Engineer: The target is bS20 from Chloroflexota, a protein of the small ribosomal subunit, and the binder is a 76-residue minibinder.

Target sequence: MPSLKSNRSQSNKYNVNLSIKTAIKSSITRLRNSVSAKDSAEETEKLLREASKVLDRAAKKNVIHKNNASRKKSRLQQLVNKSK

Starting binder: DIAELFKKIKALINAMAKLIAKLKDPEIRREHEKILEELQKKVEEAKKNGASEDDVQKLLHEAQNHVFDIELDPEQ

This is the structural model for those sequences.
Amino acid sequence: MPSLKSNRSQSNKYNVNLSIKTAIKSSITRLRNSVSAKDSAEETEKLLREASKVLDRAAKKNVIHKNNASRKKSRLQQLVNKSK
Amino acid sequence: DIAELFKKIKALINAMAKLIAKLKDPEIRREHEKILEELQKKVEEAKKNGASEDDVQKLLHEAQNHVFDIELDPEQ
């Protein structure tokens, strides 16, 4: 078992990515649930803003590609628009 | 070790190809296929140039991130 390599640095990067990935899944799920539940436009727009912020952060950290983040934001905006 | 890292990367690349094949939207498929091809080129360059273990670990993380990125897209 390798015990002398730079596990802390790799572990920190891995943990940061997991935190970002968890935030992405959580924010998108909350938004989809809000749309399905027919929540107020105010609540749904708030959750859309939160998901967009997390997607932008994920792209900045190279967890997802910028083009994919932009497409995901656009598709979520479309979902919210259709629910109105 | 480096050989083990490349083995893990190859497995993730195979998983990406399978996940991408399930996507119905051709624009989304092409976008992910382009990223997969770019990753494969980086892996080949790393093998050719004798990349450090740290550099190969960065490629492993990139592959793991791309699997996640694909999984976020719906299969509709």

What is the site like?

Analyst: It is mostly helical and rich in lysine and arginine, with nonpolar residues such as Ile24 and Ile64 among them. All the structures and binding effects here come from computation, not measurement.

Engineer: The first variant is I28V+I35F+Q64K. Binder Ile28 rests on target Arg71 and Arg75, Ile35 on His65, and Gln64 grazes Tyr14 and Lys21. What happens?

Analyst: The swaps are predicted to be tolerated, and the starting design remains the running best. The shorter Val28 keeps only Arg71, Phe35 still meets His65, and Lys64 merely brushes Lys21.

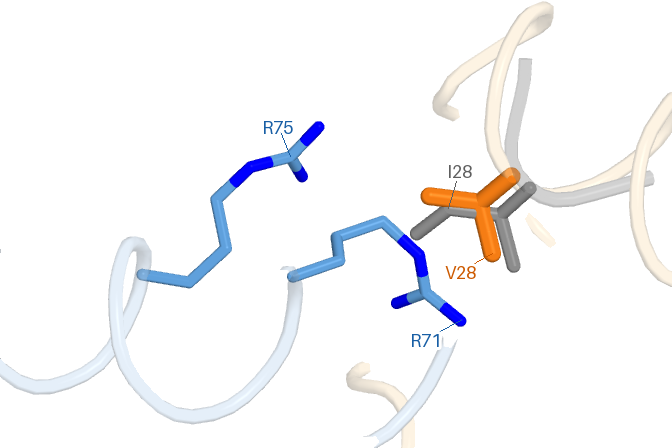
I28V beside target Arg71 and Arg75, with the old side chain gray, the new one orange and target residues blue. Here and below, any dashes link polar atoms that lie close in one sampled model; the text goes by what most predictions agree on, which may be fewer bonds.

Engineer: What about H61M+Q64M+Q76P? Binder His61 and Gln64, in helix 3, and Gln76, in the tail, have no firm contacts.

Analyst: The modelled interaction gets much stronger, making this the running best. Both methionines lie against target Tyr14, Met61 also reaches Lys13, and Pro76 makes a backbone hydrogen bond to Arg32. Flexible nonpolar chains suit an aromatic face, which may outweigh the salt bridges that binder Asp25 and Glu27 lose with target Arg75.

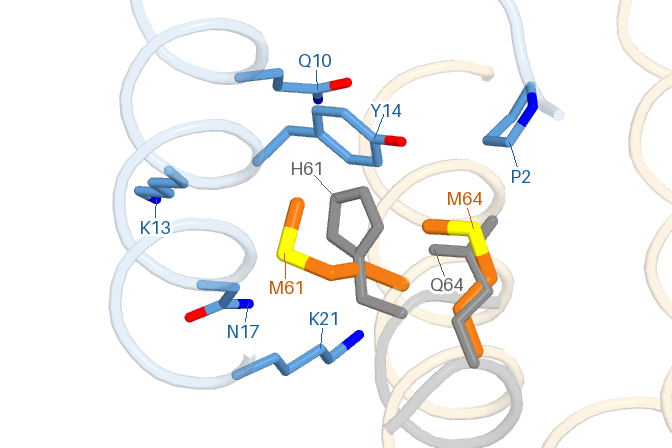
H61M+Q64M near target Lys13, Tyr14 and Asn17.

Engineer: Take I35L+D54G+N65D+D73T. Binder Ile35 touches target His65, Asp54 hydrogen-bonds to Asn7 and Gln10, Asn65 bonds to Lys21, and Asp73 pairs with Arg71.

Analyst: That is a large predicted loss, with no reliable placement of the binder. Several polar contacts are disturbed together, and glycine may loosen helix 3.

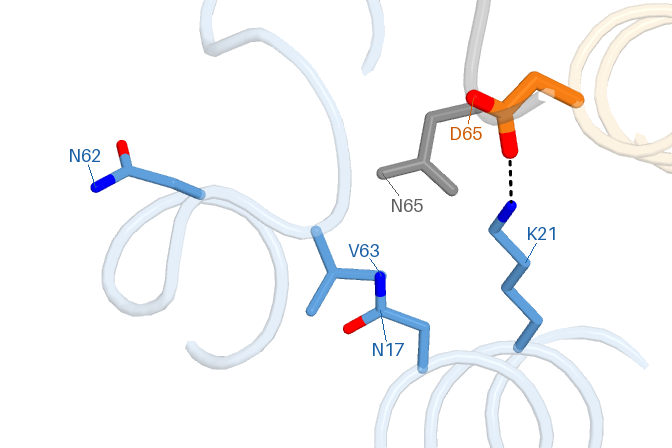
N65D near target Lys21 and Val63.

Engineer: And F68Y+D73V+P74V+P76I? Binder Phe68 sits against target Lys21, Ile24 and Ile64, Asp73 pairs with Arg71, Pro74 skims Arg75, and Pro76 bonds to Arg32.

Analyst: It comes out far behind in the prediction, and its position is uncertain. Tyrosine may bring a hydroxyl into nonpolar surroundings, and valine cannot form a salt bridge.

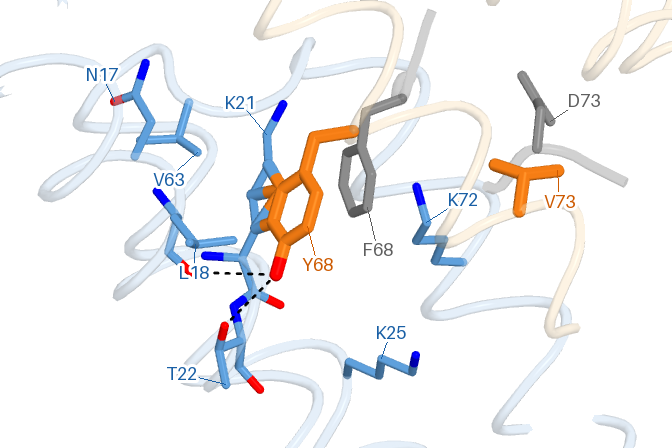
F68Y+D73V near target Lys21, Lys25 and Lys72.

Engineer: How does H32Y+I35L+N65S+F68L fare? Binder His32 grazes target Arg71, Ile35 meets His65, Asn65 contacts Lys21 and Val63, and Phe68 covers Ile24 and Ile64.

Analyst: The modelled interaction gets much weaker, leaving no dependable pose. Serine may fall short of target Lys21, and leucine may cover less than the ring does, though neither is tested alone.

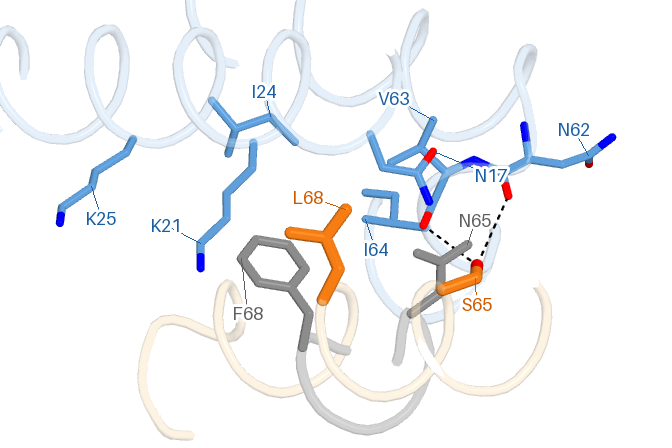
F68L+N65S near target Lys21, Ile24 and Ile64.

Engineer: Consider D54H+E75Q. Binder Asp54 bonds to target Asn7 and Gln10, and Glu75 has a backbone hydrogen bond with Lys72.

Analyst: The pair is predicted to be damaging. Neither new residue holds a lasting contact, and binder Leu72 slips off target Ile64. Removing acids probably hurts against such a basic protein.

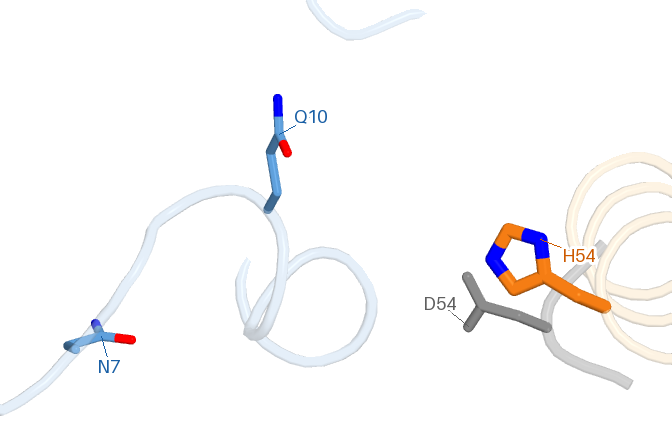
D54H beside target Asn7 and Gln10.

Engineer: M64Q+P76Q restores two starting residues. Binder Met64 currently lies on target Tyr14, and Pro76 bonds to Arg32.

Analyst: This comes out behind in the prediction. Both contacts go and the binder shifts, despite regaining salt bridges. At least one of Met64 and Pro76 therefore seems to contribute to the earlier gain.

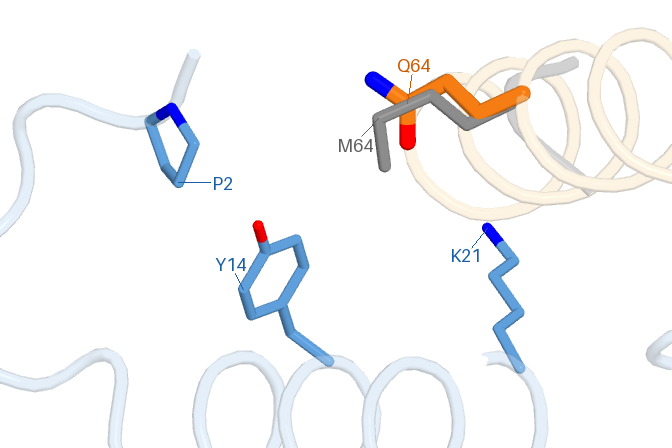
M64Q near target Tyr14 and Lys21.

Engineer: What does Q57H+L60F do? Binder Gln57 leans on target Gln10, while Leu60 has no regular partner.

Analyst: The prediction is essentially unchanged, so the running best stands. His57 keeps target Gln10 and adds Pro2, while Phe60 finds nothing to hold, suggesting that its extra bulk goes unused.

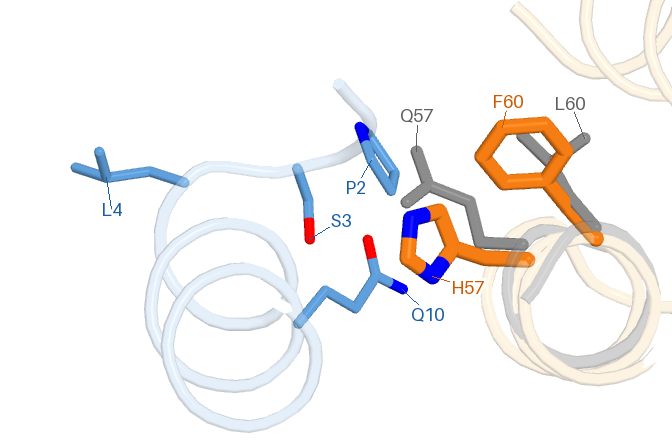
Q57H+L60F near target Pro2 and Gln10.

Engineer: Then there is K8R+H32I+Q57F+D69P. Binder Lys8 is unengaged, His32 brushes target Arg71, and Gln57 touches Gln10. Asp69 nestles against target Ile64 and hydrogen-bonds to Asn68 and the His65 backbone.

Analyst: The predicted loss is large, with no convincing pose. Proline is my main suspect, since it removes the carboxylate and tends to break helices.

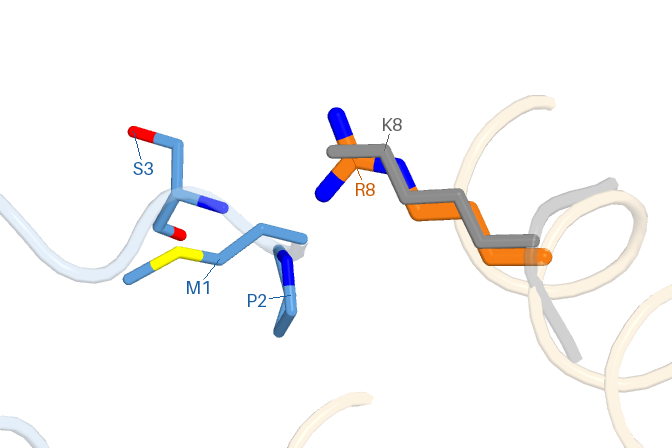
K8R, with the variant laid onto the earlier design's pose, near target Met1, Pro2 and Ser3.

Engineer: What about E31A+D69A? Binder Glu31, in helix 2, bonds to target Asn67 and pairs with Arg71, and Asp69 bonds to His65 and Asn68.

Analyst: The modelled interaction gets far weaker. The binder moves, and the alanines only skim target Arg71, Ile64 and Asn68. Alanine suits helices, so the missing carboxylates are the likely cause, though their shares cannot be separated.

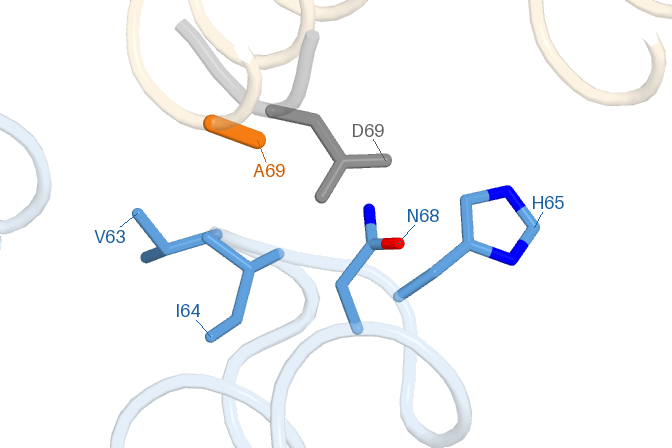
D69A near target Ile64, His65 and Asn68.

Engineer: And Q57M+L60M+H66D? Binder Gln57 rests on target Gln10, while Leu60 and His66 make no steady contact.

Analyst: It comes out level in the prediction and is not kept. Met57 retains target Gln10, Met60 stays unengaged, and Asp66 just brushes His65. An added acid without a close partner seems to offer little.

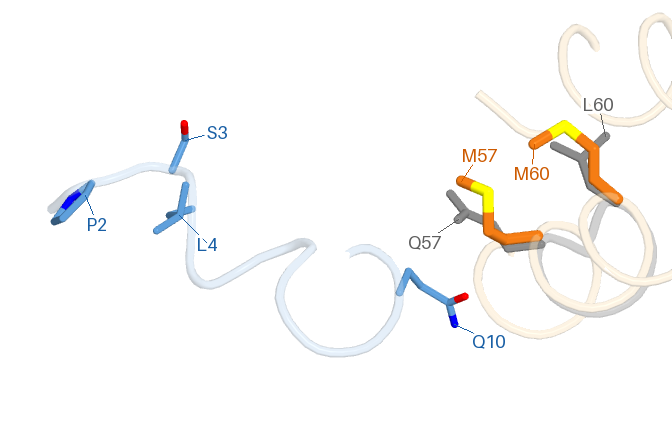
Q57M+L60M near target Leu4 and Gln10.

Engineer: How about L60N+M61E+L72F? Binder Leu60 is free, Met61 lies on target Lys13 and Tyr14, and Leu72 fits against Ile24, Ile64 and Lys72.

Analyst: Together they are predicted to be very damaging, and no pose is trustworthy. Glutamate may be a poor substitute against target Tyr14, and asparagine may weaken the helix. This says little about Phe72 by itself.

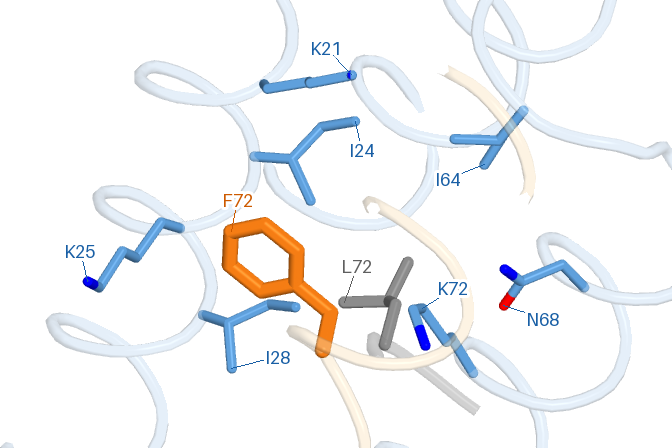
L72F near target Ile24, Ile28 and Ile64.

Engineer: Take D54N+F68Q+D73N. Binder Asp54 bonds to target Asn7 and Gln10, Phe68 covers Ile24 and Ile64, and Asp73 pairs with Arg71.

Analyst: This falls far behind in the prediction, without a settled pose. Asparagine keeps aspartate's shape but loses its charge, and glutamine offers the isoleucines little nonpolar surface. Either could matter.

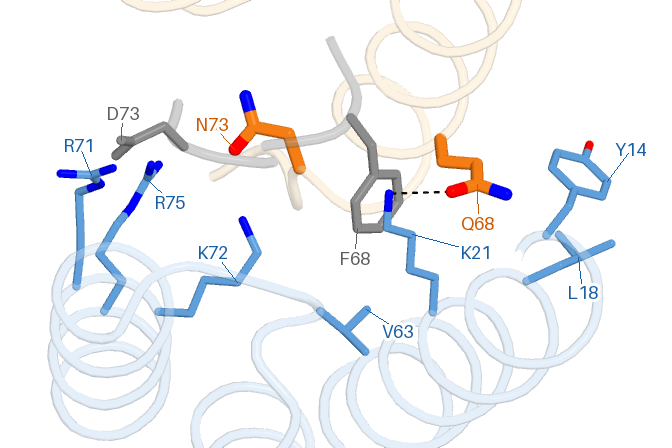
F68Q+D73N near target Lys21, Arg71 and Arg75.

Engineer: What happens with I28H+I35T+D69V? Binder Ile28 touches target Arg71, Ile35 touches His65, and Asp69 bonds to His65 and Asn68.

Analyst: A large loss is predicted, and the binder cannot be placed with confidence. Valine's side chain cannot accept hydrogen bonds, and making helix 2 more polar may also spoil its packing.

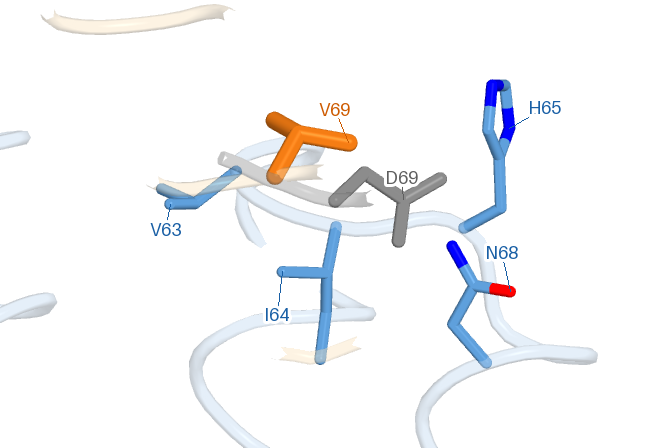
D69V near target His65 and Asn68.

Engineer: And L5F+Q57F? Binder Leu5, in helix 1, has no stable contact, and Gln57 rests on target Gln10.

Analyst: The pair is predicted to be advantageous and becomes the running best. Phe57 lies on target Gln10, which Phe5 grazes, and binder Met61 and Asn65 now reach target Asn17. The rings may seat this end better, although binder Lys58 ends up near the like-charged target Lys13. Q57F alone is thus unlikely to explain the loss seen alongside D69P.

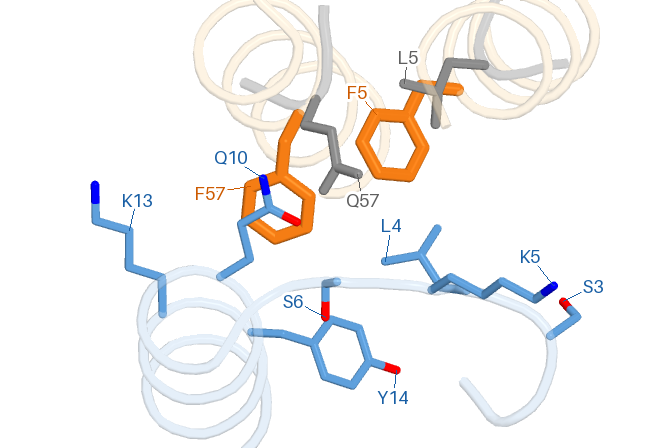
Q57F+L5F near target Leu4, Gln10 and Lys13.

Engineer: What about K18R+Q40E+K48R+P74L? Of these binder residues, only Pro74 engages the target, at Arg71, Lys72 and Arg75.

Analyst: It is a predicted gain, and all four swaps enter the running best. None of the new residues holds a contact, but binder Leu72 engages target Lys72 and binder Asp73 gains a salt bridge to target Arg75. Removing proline may let the end of helix 3 settle, though the contacts do not single out a swap.

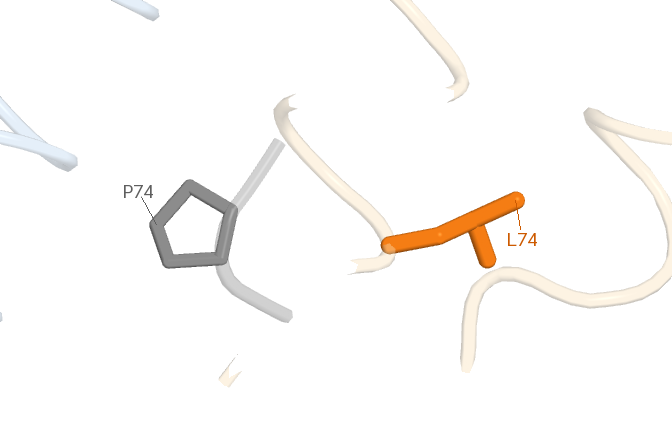
P74L, with the old binder laid onto the new pose and no target residue close enough to draw.

Engineer: Consider E53R+F57H+D69K. Binder Glu53 grazes target Gln10, Phe57 lies on it, and Asp69 bonds to His65 and Asn68.

Analyst: The modelled interaction weakens sharply. Lys69 still touches target Ile64 and Asn68 but loses the bond to His65, and His57 only skims Gln10. Binder Glu31 and Ile35 also lose target Asn67 and His65. Turning acids into bases probably adds repulsion from this positive surface.

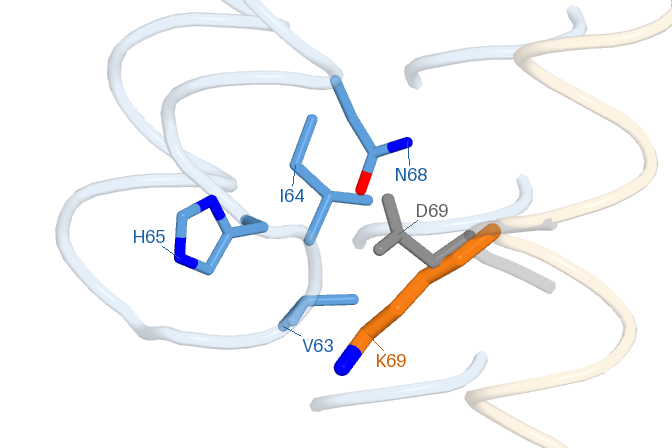
D69K near target Ile64, His65 and Asn68.

Engineer: How does F5E+F57W+L60V+L72F fare? Binder Phe5 brushes target Leu4, Ser6 and Gln10, Phe57 covers Gln10, Leu60 is free, and Leu72 contacts Ile24, Ile64 and Lys72.

Analyst: The set is predicted to be tolerated, leaving the running best in place. Trp57 adds target Lys13, Val60 meets Pro2, and Phe72 extends to Ile28 and Leu55, so a ring can fit there. The loss of salt bridges from binder Asp73 and Glu75 may offset that packing.

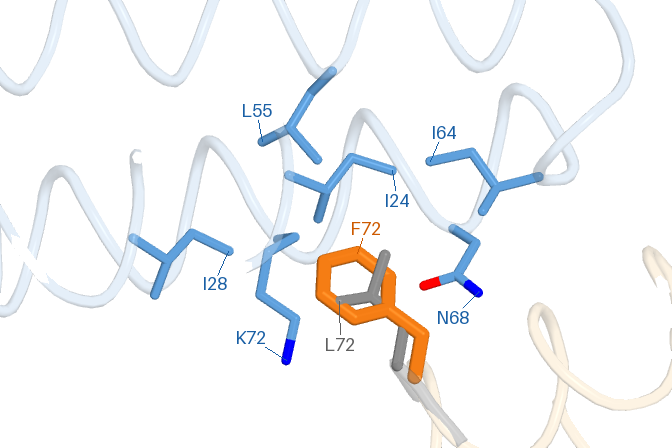
L72F near target Ile24, Ile28, Leu55 and Ile64.

Engineer: Which design is best overall?

Analyst: The one combining H61M+Q64M+Q76P, L5F+Q57F and K18R+Q40E+K48R+P74L. It comes out far ahead of the start in the prediction, with a confidently modelled interface.

Its sequence: DIAEFFKKIKALINAMARLIAKLKDPEIRREHEKILEELEKKVEEAKRNGASEDDVFKLLMEAMNHVFDIELDLEP

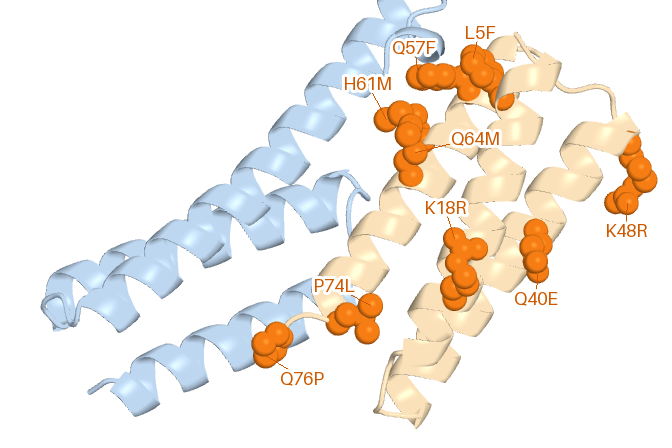
The whole final complex, with the target pale blue, the binder pale orange and side chains that differ from the start as orange spheres.

Engineer: So what does this target want from a binder?

Analyst: The predictions favor a nonpolar face on helix 3, with well-placed acids beside it. Binder Phe68 and Leu72 cover target Ile24 and Ile64, Met61 and Met64 cover Tyr14, and Phe57 rests on Gln10. Binder Asp69 hydrogen-bonds to target His65 and Asn68, Asn65 to Lys21, and the Pro76 backbone to Arg32. Binder Glu31 and Asp73 pair with target Arg71, the latter also with Arg75, while binder Ile28 and Ile35 add packing from helix 2.

Binder positions 57, 60 and 72 leave some room for other large side chains, though more contacts do not always bring a predicted gain. The predictions argue against removing or reversing the interface acids, especially Asp69, and against replacing Phe68, Asn65 or Asp54. Every variant that does so comes out behind, but each carries other swaps, so the evidence is firmer for the pattern than for any single residue.